User: A phenylalanine sits on a strand of SFRICE_009923, a protein from Noctuidae moths, at the site a designed minibinder covers.

Target: MFPGDGTLHWVPMTNGPLPPDAMIGGFENELTYIARAYHNRSICPGRYVPSTGRCFVPWGGRAHKKRQFEILCGFNAMWVKTRSNLIPPNAFVGGTSEVMNEPLYIGRAMIDNNLISGKVHTRYHLCYLPYNGREVEVVEYEILVIPENEVPQALPFTY

Starting binder: MDEREEEFLRELEEAVEAGDEERVREVVRRVAEYFGDYVRFLQFMREFFERLKAKGLGSFKYELYIIAFTDSVANTIWYERLRRRR

The predicted pose of the binder on its target:
Amino acid sequence: MFPGDGTLHWVPMTNGPLPPDAMIGGFENELTYIARAYHNRSICPGRYVPSTGRCFVPWGGRAHKKRQFEILCGFNAMWVKTRSNLIPPNAFVGGTSEVMNEPLYIGRAMIDNNLISGKVHTRYHLCYLPYNGREVEVVEYEILVIPENEVPQALPFTY
Amino acid sequence: MDEREEEFLRELEEAVEAGDEERVREVVRRVAEYFGDYVRFLQFMREFFERLKAKGLGSFKYELYIIAFTDSVANTIWYERLRRRR
């Protein structure tokens, strides 16, 4: 069942079909989607790659392949260009870090003519992208924001 | 199969080949208005992506496609349509 107002929401995915309202997050030989998964006490934003059936999340220098993950669905959001730790006040909280449960945001950037989505970590002033088995760091990136009157508290991962 | 949809595909392809960002955004807005449904809009945009991929267009053209796609998805057109109906 889809929220009728386009509000962003997470849909659990384990070997299931792509939700029809899944937000397109990027591309690498195919469209990829915004996803998040649990890894080492963190809820990590990353990307779902349909041909693999897996979510890839950046953590600790590597891109980790996850079998349990959630897909971001809805349309009430925008991508805004930013850099370093310049986080808009209406940035969408997509996860939590293993350090003090600090918020993680959703970012994306071009790498080798591919648009890759991942996590934004304010503590380290970088966007981290899961690409080619590794965690790629970028200083300039796009960050996902929502309308200012709809900035919610982060929702817990639904394991 | 729908003549209107095929025309939209051609317009988008031409705009991407020309590198015309403003034209891409304008056409995607008209496509969003035509469908009036987010899921059907996404199906159309996924088909457009496959069409560009089959033609082997360059990376810059793929970037323009993604810009139009994300702006239309996040665009006030869809947001306003739902708010007016609530």

How do they meet?

Advisor: Binder helices 3 and 4 lie across the target's strands and loops, with binder Phe49 and Tyr62 against that residue, Phe27. All structures and outcomes here come from computer predictions, not from laboratory measurements.

User: Each trial mutates the working design, the best so far. What does p.Arg46Gln do?

Advisor: Predicted affinity falls sharply. Arg46, on helix 3, packs against target Leu31 and hydrogen-bonds to Tyr33. With the shorter, neutral glutamine, the complex cannot be modelled reliably, suggesting that reach or positive charge matters here.

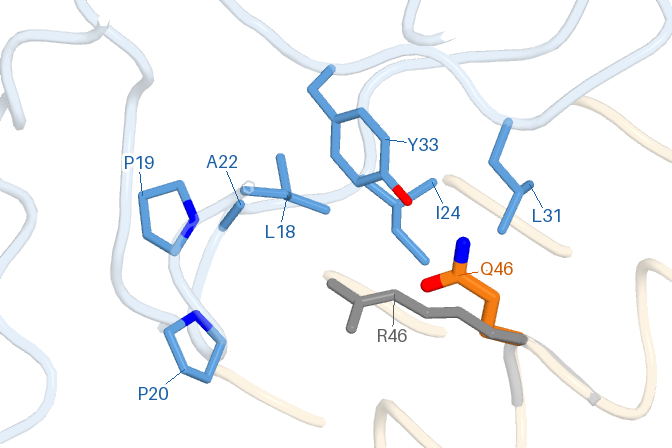
Binder p.Arg46Gln overlaid on the earlier pose near target Leu31 and Tyr33, with the old side chain gray, the new orange and target residues blue. Only one of the repeated predictions is pictured each time, with dashes for its possible hydrogen bonds; the description keeps to bonds found in a majority of the models.

User: And p.Tyr79Gln, on helix 4?

Advisor: Predicted affinity rises, and this becomes the working design. Tyrosine rests on target Asn76 and Pro147, whereas glutamine finds no lasting partner. The binder shifts, bringing its Ile77 onto target Phe75 and its Trp78 onto Met78 and Pro147. Removing the ring may let these neighbours settle better.

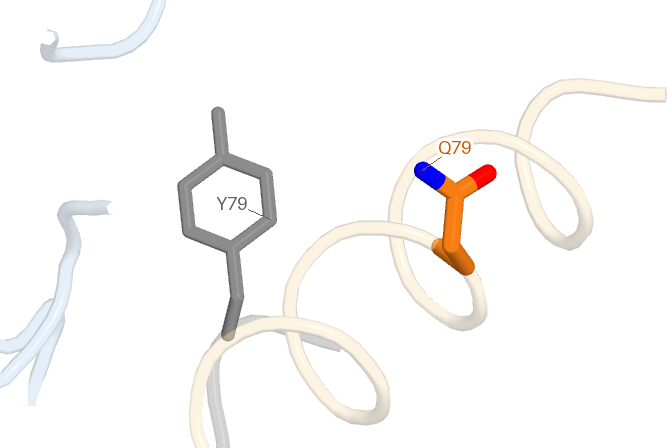
Binder p.Tyr79Gln, with the old binder overlaid on the new pose and no target residue near enough to draw.

User: What about p.Leu42Asn/p.Gly58Leu?

Advisor: The pair brings a large rise in predicted affinity, and both are kept. On helix 3, Leu42 packs against target Asp21 and Ile24; asparagine retains Ile24 and hydrogen-bonds to the Ala22 backbone. Loop position 58 has no steady contact either way. Binder Gln43, Arg46 and Phe60 gain target Pro20, the Pro19 backbone and Met110 respectively, while binder Tyr38 leaves Asp21 and Gly74. This trial alone cannot separate the mutations.

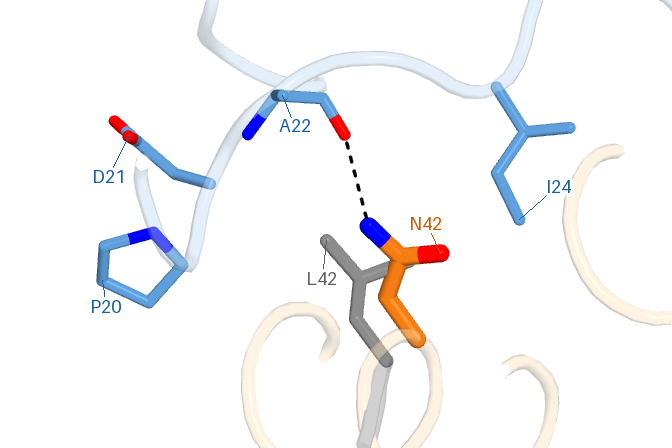
Binder p.Leu42Asn beside target Pro20, Asp21, Ala22 and Ile24.

User: What happens on reverting with p.Asn42Leu?

Advisor: Predicted affinity holds about level, so Asn42 stays. Leucine returns to target Asp21 and Ile24, the Ala22 hydrogen bond goes, and the pose shifts. That points to Leu58 as the source of the earlier rise. Contacts don't explain it, though replacing a flexible glycine might steady the binder's loop.

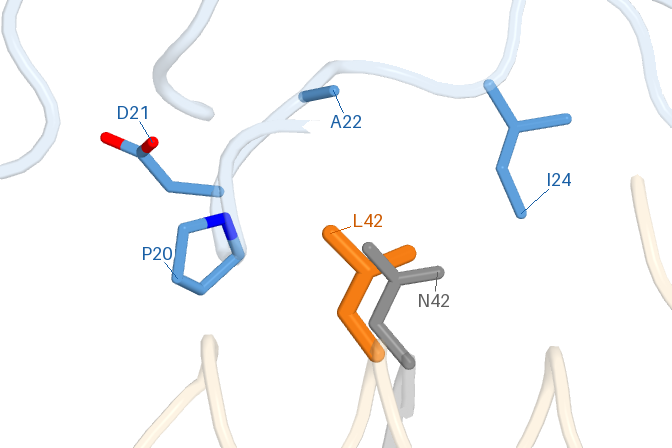
Binder p.Asn42Leu beside target Asp21, Ala22 and Ile24.

User: How does p.Leu64Phe/p.Ile77Val fare?

Advisor: There is little change in predicted affinity, and neither is adopted. On helix 4, position 64 trades target Phe27 for Met110, while valine still reaches Phe75 as isoleucine does. Both swaps preserve hydrophobic packing, which may be why they are tolerated.

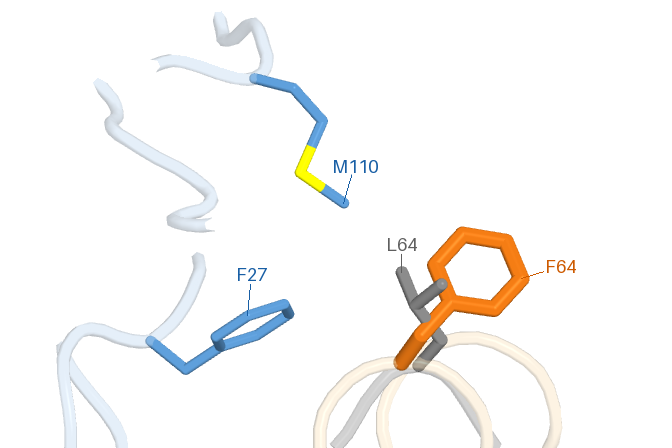
Binder p.Leu64Phe with target Phe27 and Met110.

User: And p.Glu63Ala?

Advisor: It raises predicted affinity and joins the working design. Both side chains touch target Phe27 from helix 4, but alanine plausibly spares the cost of holding a carboxylate against a nonpolar ring. The pose adjusts: binder Leu64 gains target Met110, Ile67 gains Leu31, and Trp78 moves from Ala77, Met78 and Val145 toward Gly6.

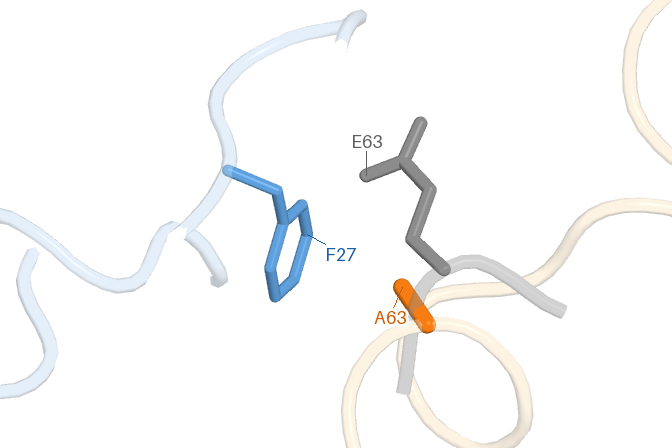
Binder p.Glu63Ala against target Phe27.

User: What comes of p.Val39Ala/p.Leu64Ile?

Advisor: Predicted affinity barely moves, so the working design stands. Alanine, on helix 3, still meets target Pro20. Leu64 spans target Phe27, Met110 and Leu115, while isoleucine keeps only Met110, so that full spread seems dispensable.

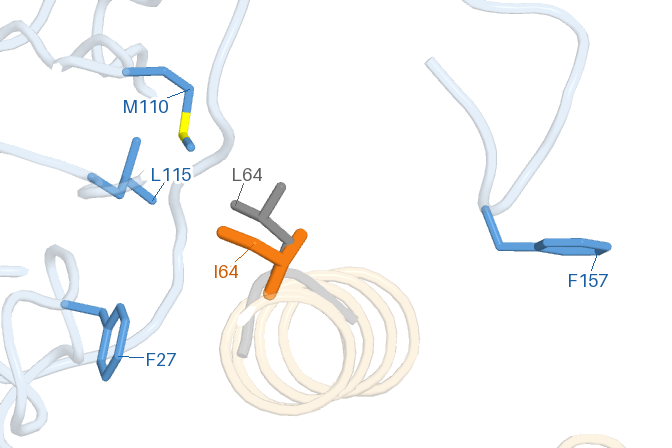
Binder p.Leu64Ile among target Phe27, Met110, Leu115 and Phe157.

User: What about p.Trp78Leu/p.Leu82Ala, both on helix 4?

Advisor: Predicted affinity falls, and the pair is dropped. Trp78 covers target Gly6, Thr7, Phe75 and Asn76; leucine reaches only Asn76, and binder Gln79 loses its packing on target Glu150. Position 82 has no stable contact before or after. The missing ring is a plausible cause, but this trial doesn't isolate it.

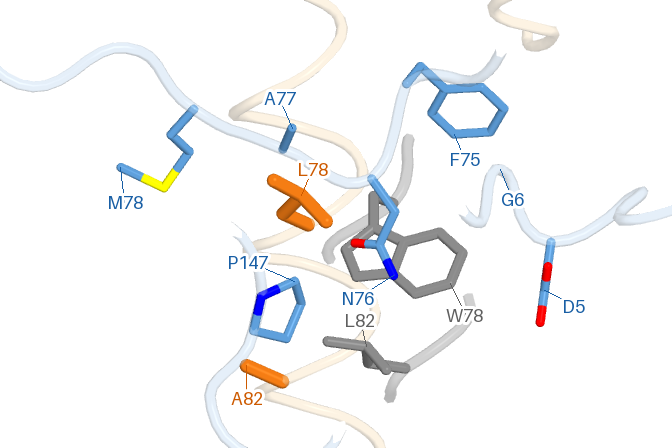
Binder p.Trp78Leu/p.Leu82Ala near target Gly6, Phe75 and Asn76.

User: And p.Phe60Pro/p.Leu64Ile?

Advisor: Here predicted affinity falls, so neither is kept. Phe60, early in helix 4, packs on target Phe27, Met110 and Asn113; proline retains only Asn113. Ile64 also leaves Phe27, contacting Met110, Asn114 and Leu115. Since isoleucine is tolerated in the earlier pair, proline is the likelier cause, perhaps through lost aromatic packing or a constrained backbone.

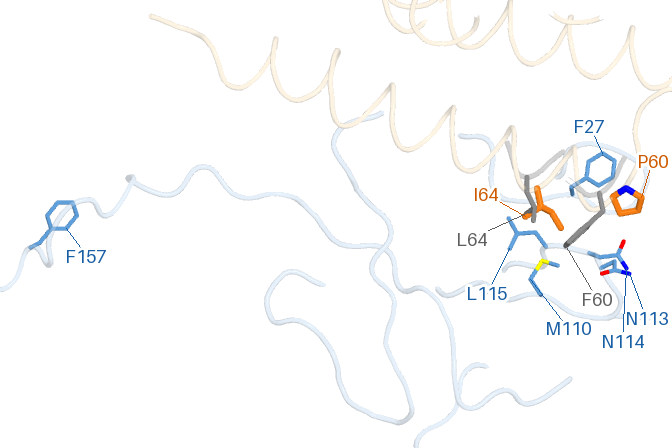
Binder p.Phe60Pro/p.Leu64Ile around target Phe27, Met110, Asn113 and Leu115.

User: What does p.Val39Ala do alone?

Advisor: It leaves predicted affinity essentially unchanged, and Val39 stays. Either residue packs on target Pro20, so a methyl group appears sufficient. Binder Arg46 adds packing and a backbone hydrogen bond at that proline, without evident benefit.

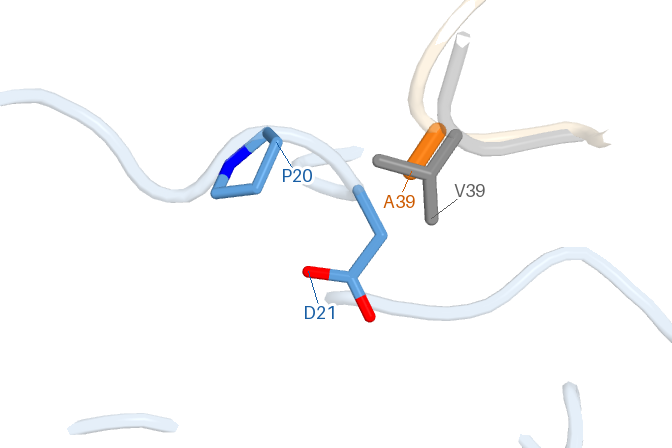
Binder p.Val39Ala beside target Pro20 and Asp21.

User: How about p.Ile67Tyr/p.Ser72Gly?

Advisor: A steep fall in predicted affinity rules out the pair. Ile67, on helix 4, nestles among target Ile24, Gly26, Phe27, Leu31 and Leu115. Tyrosine instead meets Glu142 in a shifted pose, and binder Asp71 loses its salt bridge to target Arg108. Ser72 only grazes target Gln153 and Ala154, and glycine has no steady contact. Tyrosine may be too bulky for the pocket, and glycine may loosen the helix; their shares are unknown.

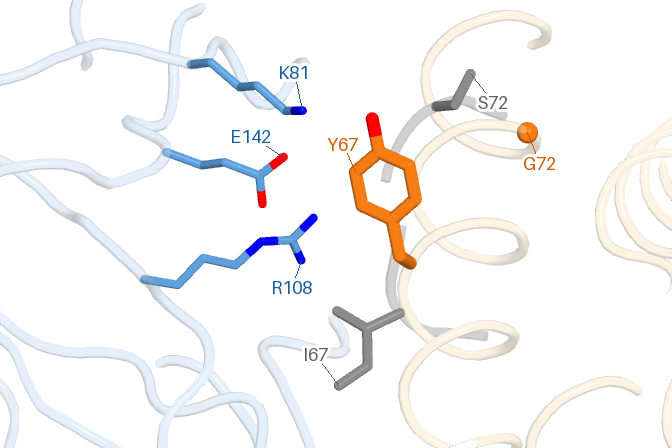
Binder p.Ile67Tyr/p.Ser72Gly, with the old binder overlaid on the new pose, near target Lys81, Arg108 and Glu142.

User: And p.Trp78Leu by itself?

Advisor: Predicted affinity falls, so tryptophan remains. Leucine touches target Asn76 and Pro147 but gives up Gly6, Thr7 and Phe75, and binder Gln79 again loses Glu150. This mutation is enough to account for the earlier pair's decline, probably because the broad indole bridges loops that leucine cannot span.

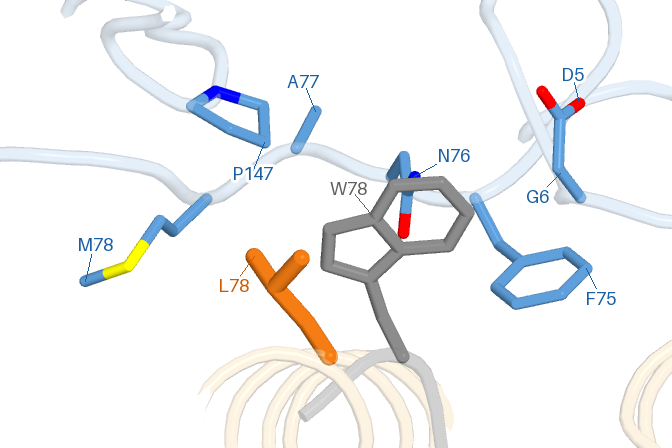
Binder p.Trp78Leu near target Gly6, Phe75, Asn76 and Pro147.

User: What follows from p.Thr70Asn/p.Ala74Glu?

Advisor: Predicted affinity falls heavily, and both are discarded. Before and after, these helix 4 positions merely brush target Ile24 and Phe75, respectively. The binder shifts, its Trp78 losing target Gly6 and its Gln79 losing Glu150. The local contacts explain little, though more polar groups may suit these hydrophobic neighbours poorly.

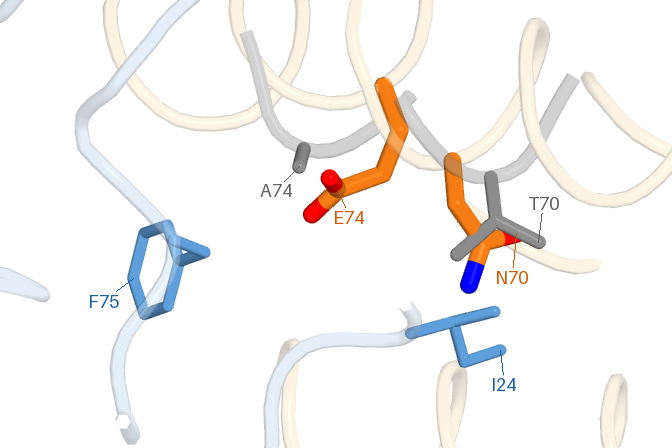
Binder p.Thr70Asn/p.Ala74Glu beside target Ile24 and Phe75.

User: And p.Arg25Phe/p.Arg46Lys?

Advisor: Predicted affinity stays much the same, as does the working design. Position 25, on helix 2, trades a glancing touch on target Leu155 for one on Phe157. Arg46 packs on target Leu18 and Leu31 and hydrogen-bonds to the Pro19 and Ala22 backbones. Lysine keeps Ala22 and Leu31, adding Ile24 and Tyr33. Set beside the glutamine result, this suggests a preference for a long, positive side chain.

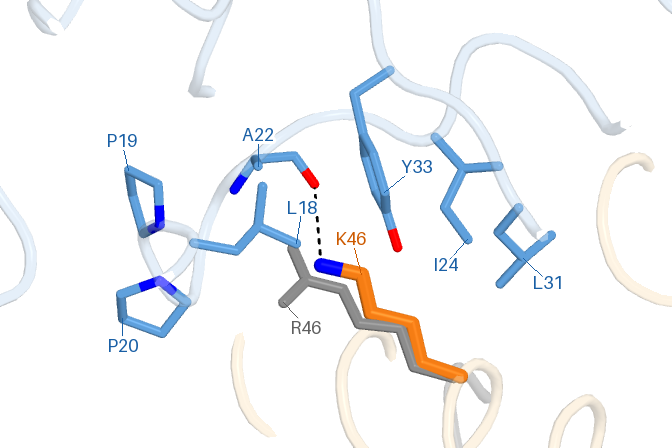
Binder p.Arg46Lys among target Pro19, Ala22, Ile24, Leu31 and Tyr33.

User: What about p.Phe69Pro/p.Ala74Lys?

Advisor: Predicted affinity falls a long way, and neither is carried forward. Phe69's light touch on target Pro156 disappears, while Lys74 packs on Phe75, which alanine only skims. The pose shifts: binder Arg46 and Lys53 lose hydrogen bonds to the target's Ala22 and Asn29 backbones, and Ile67 leaves Ile24. Proline may kink helix 4, but lysine could also contribute.

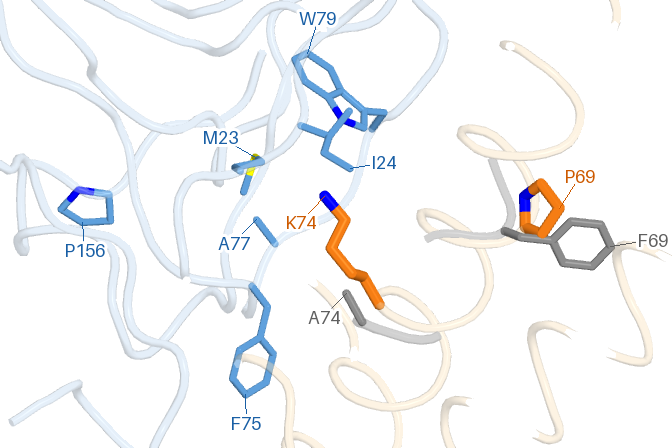
Binder p.Phe69Pro/p.Ala74Lys near target Ile24, Phe75 and Pro156.

User: Which design is best overall?

Advisor: The one carrying p.Leu42Asn/p.Gly58Leu/p.Glu63Ala/p.Tyr79Gln, with a confidently modelled interface and predicted affinity far above the start.

Final binder: MDEREEEFLRELEEAVEAGDEERVREVVRRVAEYFGDYVRFNQFMREFFERLKAKGLLSFKYALYIIAFTDSVANTIWQERLRRRR

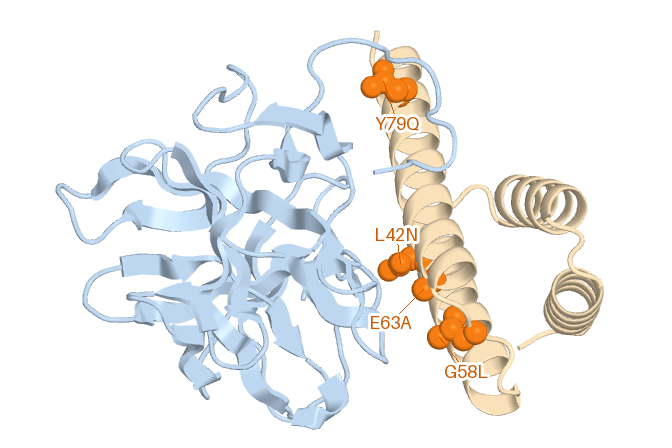
The final complex, with the target pale blue, the binder pale orange and side chains differing from the start as orange spheres.

User: So what does this target want?

Advisor: The predictions favor nonpolar cover over target Phe27, Leu31, Met110 and Leu115, supplied by binder Phe49, Phe60, a small Ala63, a hydrophobic residue at 64 and Ile67. They favor a long cation at binder 46 for the target's Pro19–Ala22 backbone, and tryptophan at 78 across target Gly6, Thr7, Phe75 and Asn76. Glutamine beats tyrosine at binder 79, and leucine appears to help at 58. Binder Lys53 and Asp71 add polar links to target Asn29 and Arg108, though neither is tested directly. Binder positions 39 and 42 allow some latitude.

The predictions argue against glutamine at binder 46, glutamate at 63 and leucine at 78. Less certainly, because the evidence comes from paired mutations, they discourage proline or glycine in helix 4, a bulky ring at 67, asparagine at 70 and charged residues at 74.